User: The target is an archaeal VapC family toxin from a type II toxin-antitoxin system.

Target sequence: MSKRIYIDSNIFISLFLKRDGYKNIEHFFEERVNDLDLQFCTSDWTITEVVKVLVTECKVEPERVARYTEELERERRICGVKFEFVDVSPVKGYDFQEFFYHVQKTVLEYRNGFQDAIHSQIMKNNGIDMILTSDAGFEGIEGIEVLNPLRG

Starting minibinder: MRRSRRARDIYLLARFFSRFDEELKKIRKENGDITEEQLRELLERFAKEMEKRGLSSRFIFIFLLMFAVN

Structure prediction before any mutation:
């Protein structure tokens, strides 16, 4: 049975900017390029967050950010490893009020950031229980295993 | 090669984020902080522009949601 790993935005951002630890991220993927039991995925929420952070916080030119995301969309590969996009939208018949309710509940229960709570809700809606991230905000959330490439 | 719908949407997002950030900086420079009412008005204006430009409902929703929690 394939293990599905959700890729958080900070992974894409670190690789794009070559931030401290980006080599560890490259190594993480290189060690797993032939692992047929792993299936990497991410979402439109993640890609939008990447765009937002690069443009507004890192002041990267919008056209350069757009070219990066176009390459990700076209190739669907990160460090030589394939990944897929999962659905952000609620399952058919699931409304935004219920989505927001679960997100608010997660924030109150785990005291994580709103954006991280959205990631966890997308993961839950898609049956994904592993996240690749350098962020501590997912630690302790029930049903989520955190893989941090900067800690091994 | 033709740009996919997703790639076009993401290109538009990058431009809208850049413009939105400029508007926020302008408001904060004048007021020190943005009020909930100012933020709502700004988001409503941007949502209308994003709809007019043909940005998908999904990405408009994500954009708005990213500013729902300050």
């Amino acid at each position: 049975m394939s293990k599905r790993i959700y890729i958080d935005s900070n992974i894409f951002i670190s690789l794009f900017l070559k931030r401290d630890g980006y080599k560890n991220i490259e190594h993480f993927f290189e060690e797993r390029v032939n692992d047929l039991d792993l299936q990497f995925c991410t979402s439109d929420w993640t890609i939008t967050e990447v765009v937002k952070v690069l443009v507004t916080e890192c002041k990267v030119e919008p056209e350069r950010v757009a070219r990066y995301t176009e390459e990700l969309e076209r190739e669907r590969r990160i460090c030589g490893v394939k990944f897929e996009f999962v659905d952000v939208s609620p399952v058919k018949g699931y409304d935004f009020q219920e989505f927001f309710y679960h997100v608010q509940k997660t924030v109150l229960e785990y005291r994580n950031g709103f954006q991280d709570a959205i990631h966890s809700q997308i993961m839950k809606n898609n049956g994904i229980d592993m996240i690749l991230t350098s962020d501590a905000g997912f630690e302790g959330i029930e049903g989520i295993e955190v893989l941090n490439p900067l800690r091994g | 090669m033709r740009r996919s719908r997703r790639a076009r949407d993401i290109y538009l997002l990058a431009r809208f984020f850049s413009r939105f950030d400029e508007e926020l900086k302008k408001i904060r420079k004048e007021n020190g902080d943005i009020t909930e009412e100012q933020l709502r008005e700004l988001l409503e204006r941007f949502a209308k522009e994003m709809e007019k430009r043909g940005l998908s409902s999904r990405f408009i929703f994500i954009f708005l949601l990213m500013f729902a929690v300050n």

Model: All structures and outcomes here are model predictions, not experimental results.

User: The first trial changes binder isoleucine 10 to phenylalanine. I claim it binds better than the starting design. Agree or disagree?

Model: Agree, it is predicted to bind better, and becomes the incumbent. Both side chains rest against the target's Ile47 and Thr69, and the ring probably fills that space more fully. Nearby, binder Ser4 and Ala7 gain contact with target Glu73.

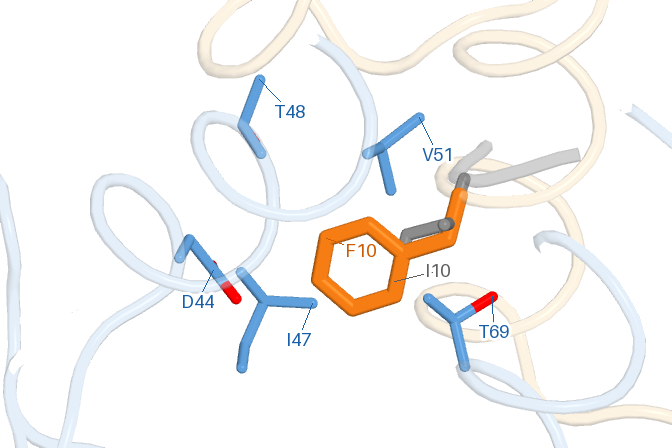
Isoleucine 10 to phenylalanine near target Ile47 and Thr69, with the old side chain gray, the new one orange and target residues blue. The close-ups each come from a single predicted structure, whose polar contacts are dashed; the text follows the consensus of the predictions, so the two can differ.

User: Does phenylalanine 10 to tryptophan cost us any binding?

Model: No, predicted binding holds, and Phe10 stays. Tryptophan keeps the same partners, reaches target Asp44 and Phe85, and hydrogen bonds to Thr48. Binder Leu13 loses contact with Thr48, however, which may offset the gains.

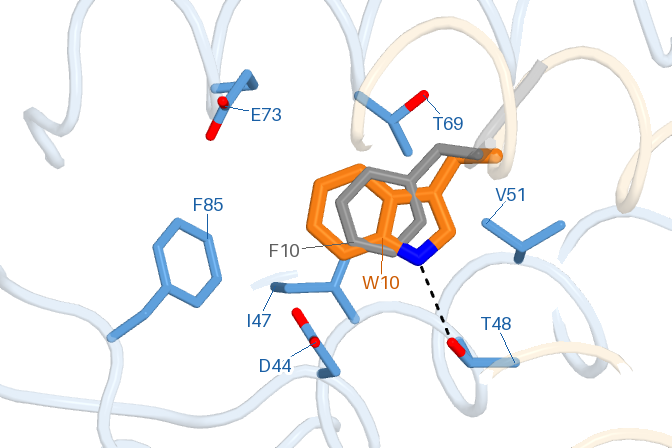
Phenylalanine 10 to tryptophan among target Asp44, Ile47, Thr48, Thr69 and Phe85.

User: Is arginine 58 to phenylalanine bad news for binding?

Model: Yes, modelled binding suffers. The mutation trades a salt bridge with target Asp44 for packing against Val88 and Phe96, and binder Ile62 also loses touch with Asp44. The rigid ring may shift how this helix sits.

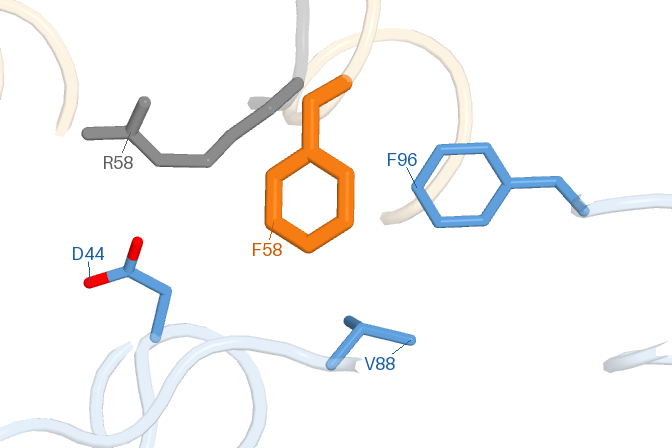
Arginine 58 to phenylalanine with target Asp44, Val88 and Phe96.

User: Give me a call on phenylalanine 67 to histidine: keep, cut or indifferent?

Model: Indifferent; computed binding is flat, so Phe67 remains. Either ring lies against target Lys52, suggesting that this contact tolerates some polarity.

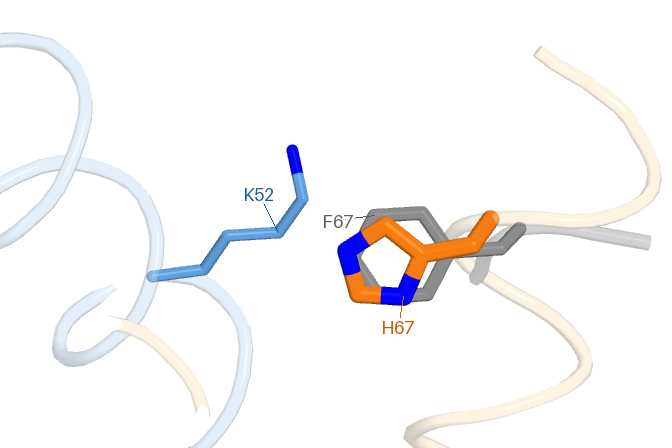
Phenylalanine 67 to histidine beside target Lys52.

User: Which way do alanine 14 to arginine and phenylalanine 17 to methionine together push binding?

Model: Sharply downward in the prediction. In the incumbent, Ala14 sits against target Pro62, while Phe17 covers Thr48, Val51 and Lys52. The variant cannot be placed reliably, so its contacts are unknown. Crowding by arginine is plausible, but this trial cannot separate the mutations.

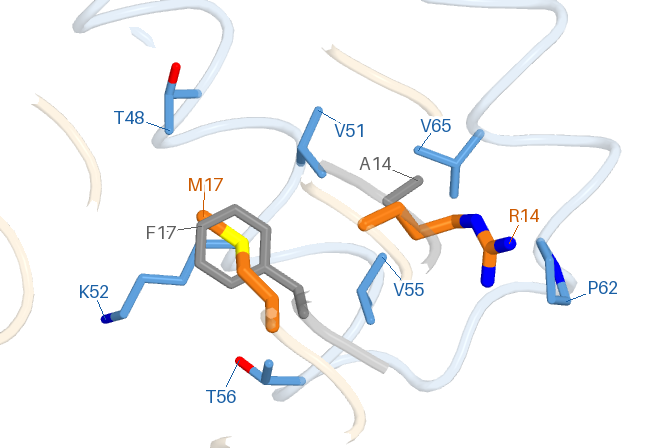
Alanine 14 to arginine and phenylalanine 17 to methionine near target Thr48, Val51, Lys52 and Pro62.

User: Say whether alanine 14 to glutamate with aspartate 21 to methionine raises binding.

Model: It doesn't; expected binding falls steeply, and the model settles on no dependable arrangement. Glutamate brings bulk and charge to the spot facing target Pro62. Methionine cannot form the salt bridge that binder Asp21 makes with target Lys59. Either could contribute.

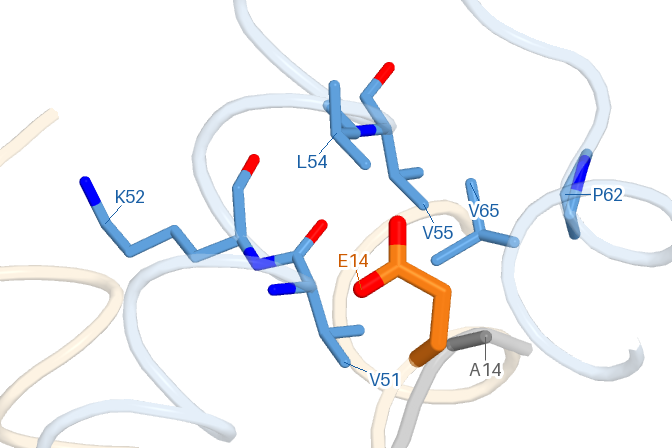
Alanine 14 to glutamate, overlaid on the earlier design's pose, near target Val51, Val55 and Pro62.

User: My claim is that tyrosine 11 to phenylalanine beats the incumbent. Do you agree?

Model: I disagree; they are predicted to be about equal, and Tyr11 stays. Both rings touch target Ala66, so the hydroxyl appears to add little.

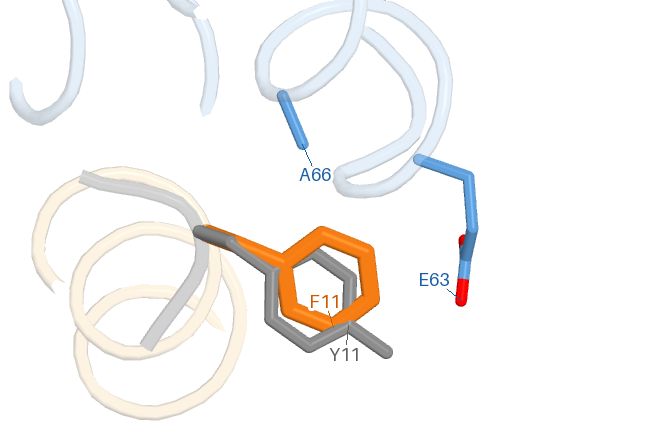
Tyrosine 11 to phenylalanine near target Glu63 and Ala66.

User: Is there a cost to combining phenylalanine 17 to glutamate with methionine 66 to isoleucine?

Model: Yes, much of the predicted binding is lost, and the binder docks differently. Glu17 leaves the ring's site, touching target Thr56 and pairing with Lys59. Met66 spans target Trp45, Thr48, Glu49 and Lys52, whereas Ile66 reaches only Lys52. Losing nonpolar packing from both helices probably undermines the original arrangement.

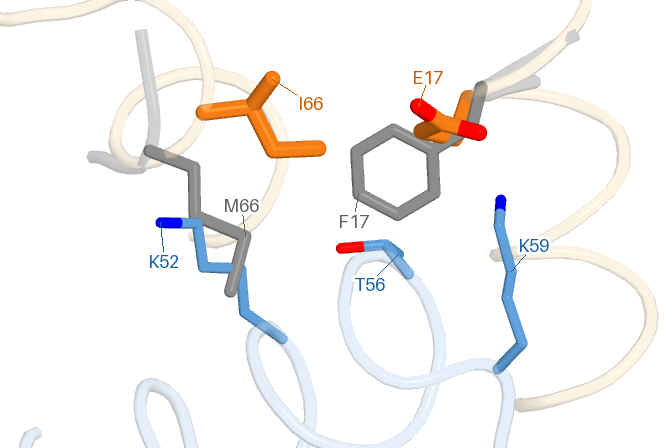
Phenylalanine 17 to glutamate and methionine 66 to isoleucine, with the old binder overlaid on the new pose, near target Lys52, Thr56 and Lys59.

User: Is tyrosine 11 to phenylalanine plus phenylalanine 59 to tryptophan bad news?

Model: Yes, modelled binding suffers badly. Phe11 still touches target Ala66 and is neutral alone, which points to Trp59. It meets target Asp44 as Phe59 does, but binder Ile62 loses Asp44 and Leu13 loses Thr48. The larger ring may wedge its neighbours away.

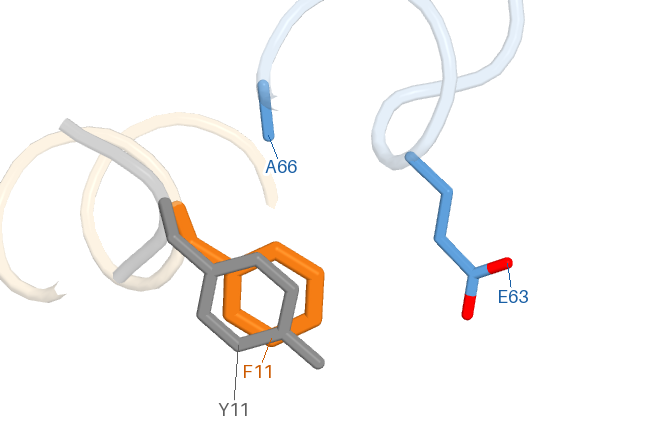
Tyrosine 11 to phenylalanine near target Glu63 and Ala66.

User: What is your call on tyrosine 11 to isoleucine?

Model: Indifferent; predicted binding barely moves, and the incumbent stands. Isoleucine preserves the contact with target Ala66, so an aromatic ring seems unnecessary here.

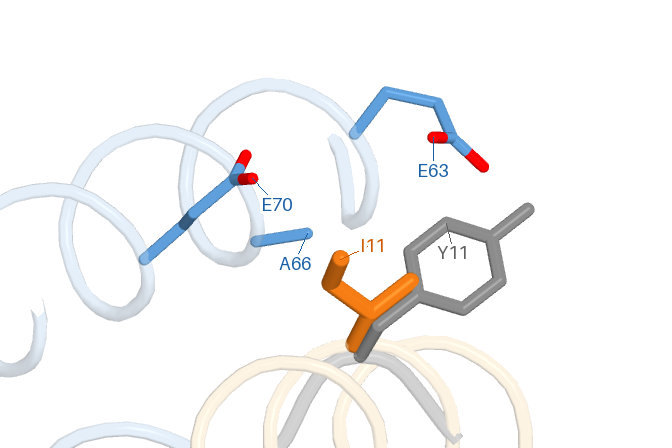
Tyrosine 11 to isoleucine near target Glu63, Ala66 and Glu70.

User: In which direction does phenylalanine 17 to methionine alone push binding?

Model: Downward, as computed. Methionine retains target Val51 and Lys52 but misses Thr48. A slender chain probably covers this surface less well than a broad ring. The milder loss also suggests that Arg14 contributes to the steep drop when the two are paired.

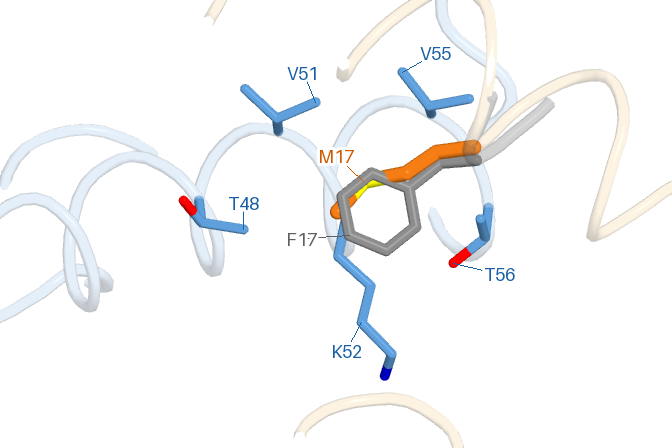
Phenylalanine 17 to methionine near target Thr48, Val51 and Lys52.

User: Say whether tyrosine 11 to arginine with phenylalanine 61 to threonine raises binding.

Model: It does in the prediction, and both mutations enter the incumbent. Arg11 keeps the contact with target Ala66 and adds salt bridges to Glu63 and Glu70. Thr61 touches target Phe96, as Phe61 does. Matching that acidic surface is an appealing explanation, but neither mutation is tested alone.

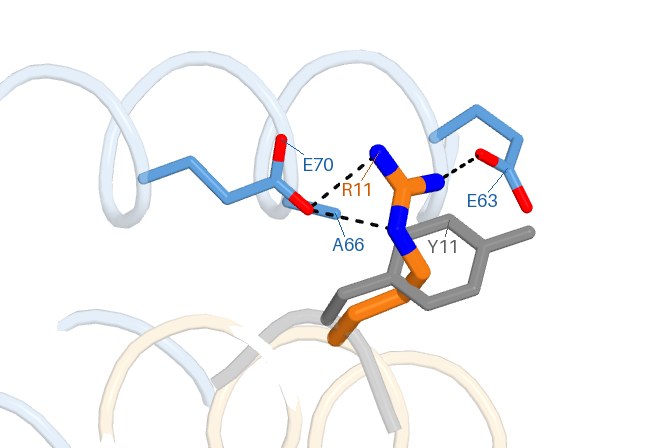
Tyrosine 11 to arginine with target Glu63, Ala66 and Glu70.

User: I claim phenylalanine 59 to threonine with methionine 66 to leucine improves on the incumbent. Agree?

Model: Disagree; it is predicted to bind worse. Thr59 gives up the packing on target Asp44 and finds no lasting partner. Leu66 keeps target Trp45, Thr48 and Lys52 but exchanges Glu49 for Gln115. Binder Arg11 also loses its bridge to Glu63. Any of these losses could outweigh the packing gained by binder Phe10 and Ala14.

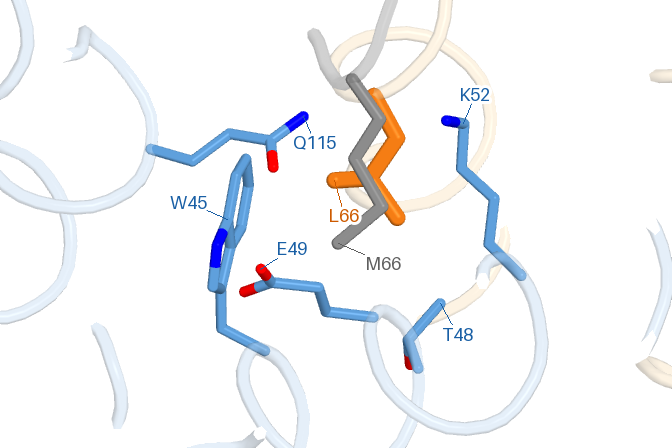
Methionine 66 to leucine among target Trp45, Thr48, Glu49, Lys52 and Gln115.

User: Does arginine 58 to leucine cost us anything?

Model: No, expected binding holds, though Arg58 is retained. Leucine only grazes target Asp44 and Val88 and forms no salt bridge. That bridge therefore seems dispensable, and the penalty for phenylalanine here more likely reflects the ring's shape or bulk.

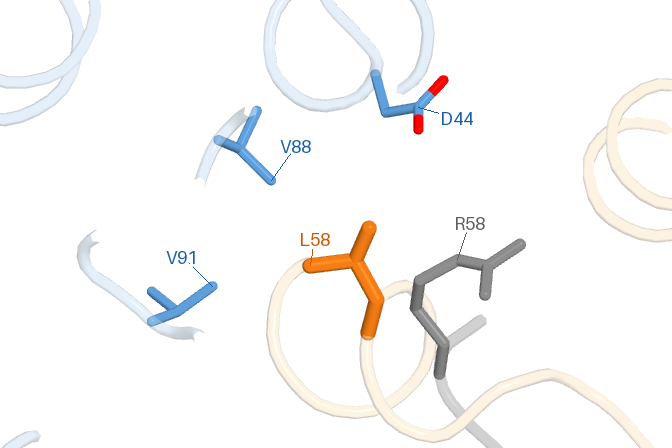
Arginine 58 to leucine near target Asp44 and Val88.

User: Is it bad news to change alanine 7 to lysine and aspartate 21 to glutamate?

Model: Yes, computed binding suffers. Lys7 still lies against target Glu70 and Glu73, without a salt bridge, and Glu21 keeps Thr56 and Lys59. Binder Arg3 replaces Ser4 as a partner of Glu73, while Arg11 loses Glu63. The longer side chains may nudge the helix, though their separate effects are unknown.

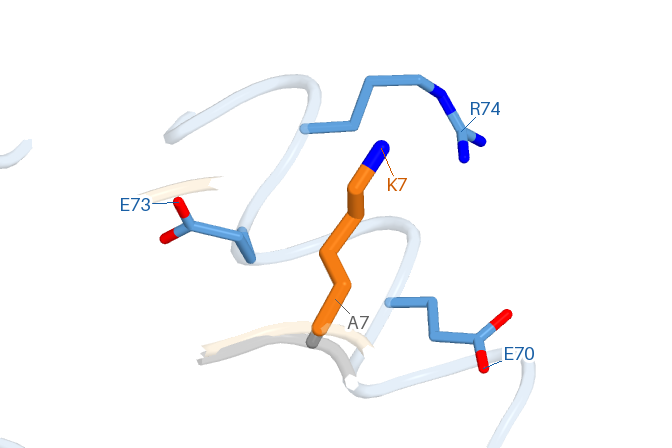
Alanine 7 to lysine near target Glu70, Glu73 and Arg74.

User: Keep, cut or indifferent on alanine 14 to asparagine?

Model: Cut; predicted binding worsens greatly, and no trustworthy placement emerges. Alanine's methyl group fits against target Pro62, and even this modestly larger, polar replacement appears unwelcome.

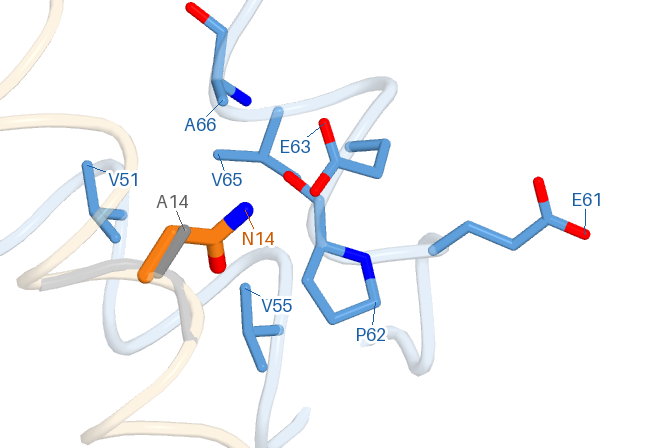
Alanine 14 to asparagine, overlaid on the earlier design's pose, near target Val55, Pro62 and Val65.

User: Where does alanine 14 to methionine push binding?

Model: Far downward in the model, again with no reliable docking. Methionine is nonpolar, so polarity alone cannot explain the results here. Every replacement tried is larger than alanine, suggesting too little room beside target Pro62.

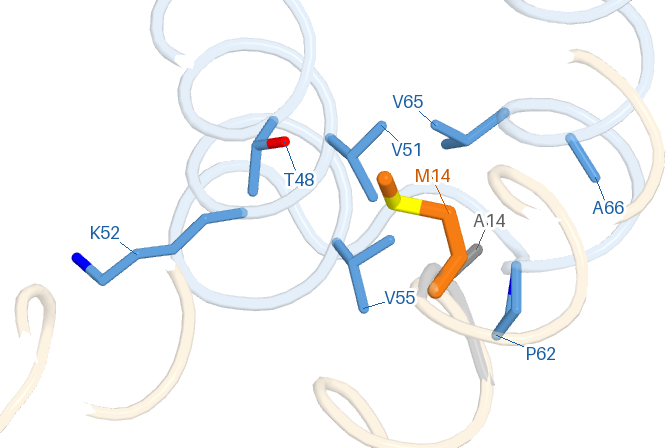
Alanine 14 to methionine, overlaid on the earlier design's pose, near target Val51, Val55 and Pro62.

User: Does arginine 6 to methionine with isoleucine 62 to valine raise binding?

Model: It doesn't; it lowers predicted binding sharply. Met6 keeps the packing on target Glu73 and Phe85 and removes a like-charge approach to Arg76, but forfeits salt bridges to Asp44 and Glu73. The shorter Val62 keeps target Trp45 and Thr48 but misses Asp44. Both mutations withdraw from Asp44, so either may matter.

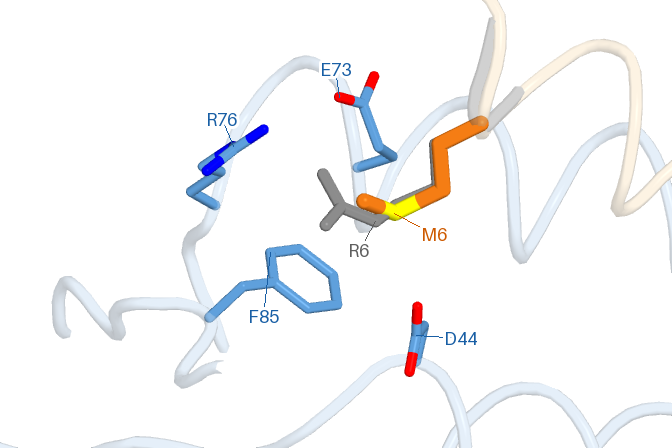
Arginine 6 to methionine with target Asp44, Glu73, Arg76 and Phe85.

User: Which design comes out best overall?

Model: The one carrying isoleucine 10 to phenylalanine, tyrosine 11 to arginine and phenylalanine 61 to threonine. It is predicted to bind far better than the start, with a confidently modelled interface.

Final sequence: MRRSRRARDFRLLARFFSRFDEELKKIRKENGDITEEQLRELLERFAKEMEKRGLSSRFITIFLLMFAVN

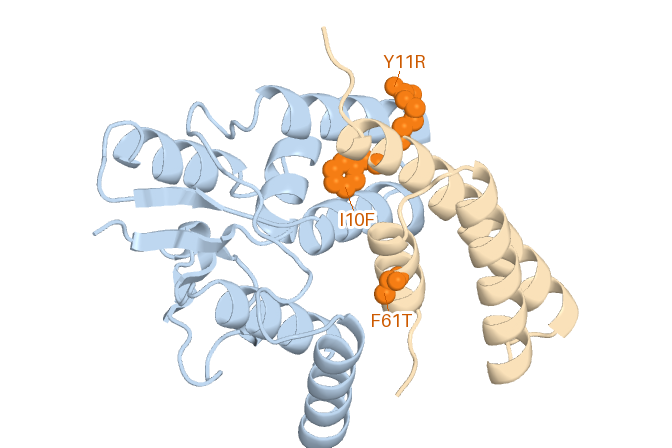
The final complex, with the target pale blue, the binder pale orange and side chains that differ from the start as orange spheres.

User: What does this target want from a binder?

Model: The predictions favor close nonpolar packing flanked by complementary charges. On the binder's first helix, single mutations support an aromatic ring at position 10 against target Ile47 and Thr69, tiny Ala14 against Pro62, and Phe17 across Thr48, Val51 and Lys52.

Paired mutations give less certain support for Arg6 by target Asp44 and Glu73, Arg11 by Glu63 and Glu70, a small residue at 7, and Asp21 by Lys59. On the third helix, they favor keeping Phe59 against target Asp44, and Ile62 and Met66 over Trp45 and Thr48. Binder Leu65, against target Trp45, Phe100 and Phe114, is untested, while positions 61 and 67 appear to accept polar side chains.

The predictions argue against phenylalanine at 58, tryptophan at 59, losing the ring at 17 and, most consistently, anything larger than alanine at 14.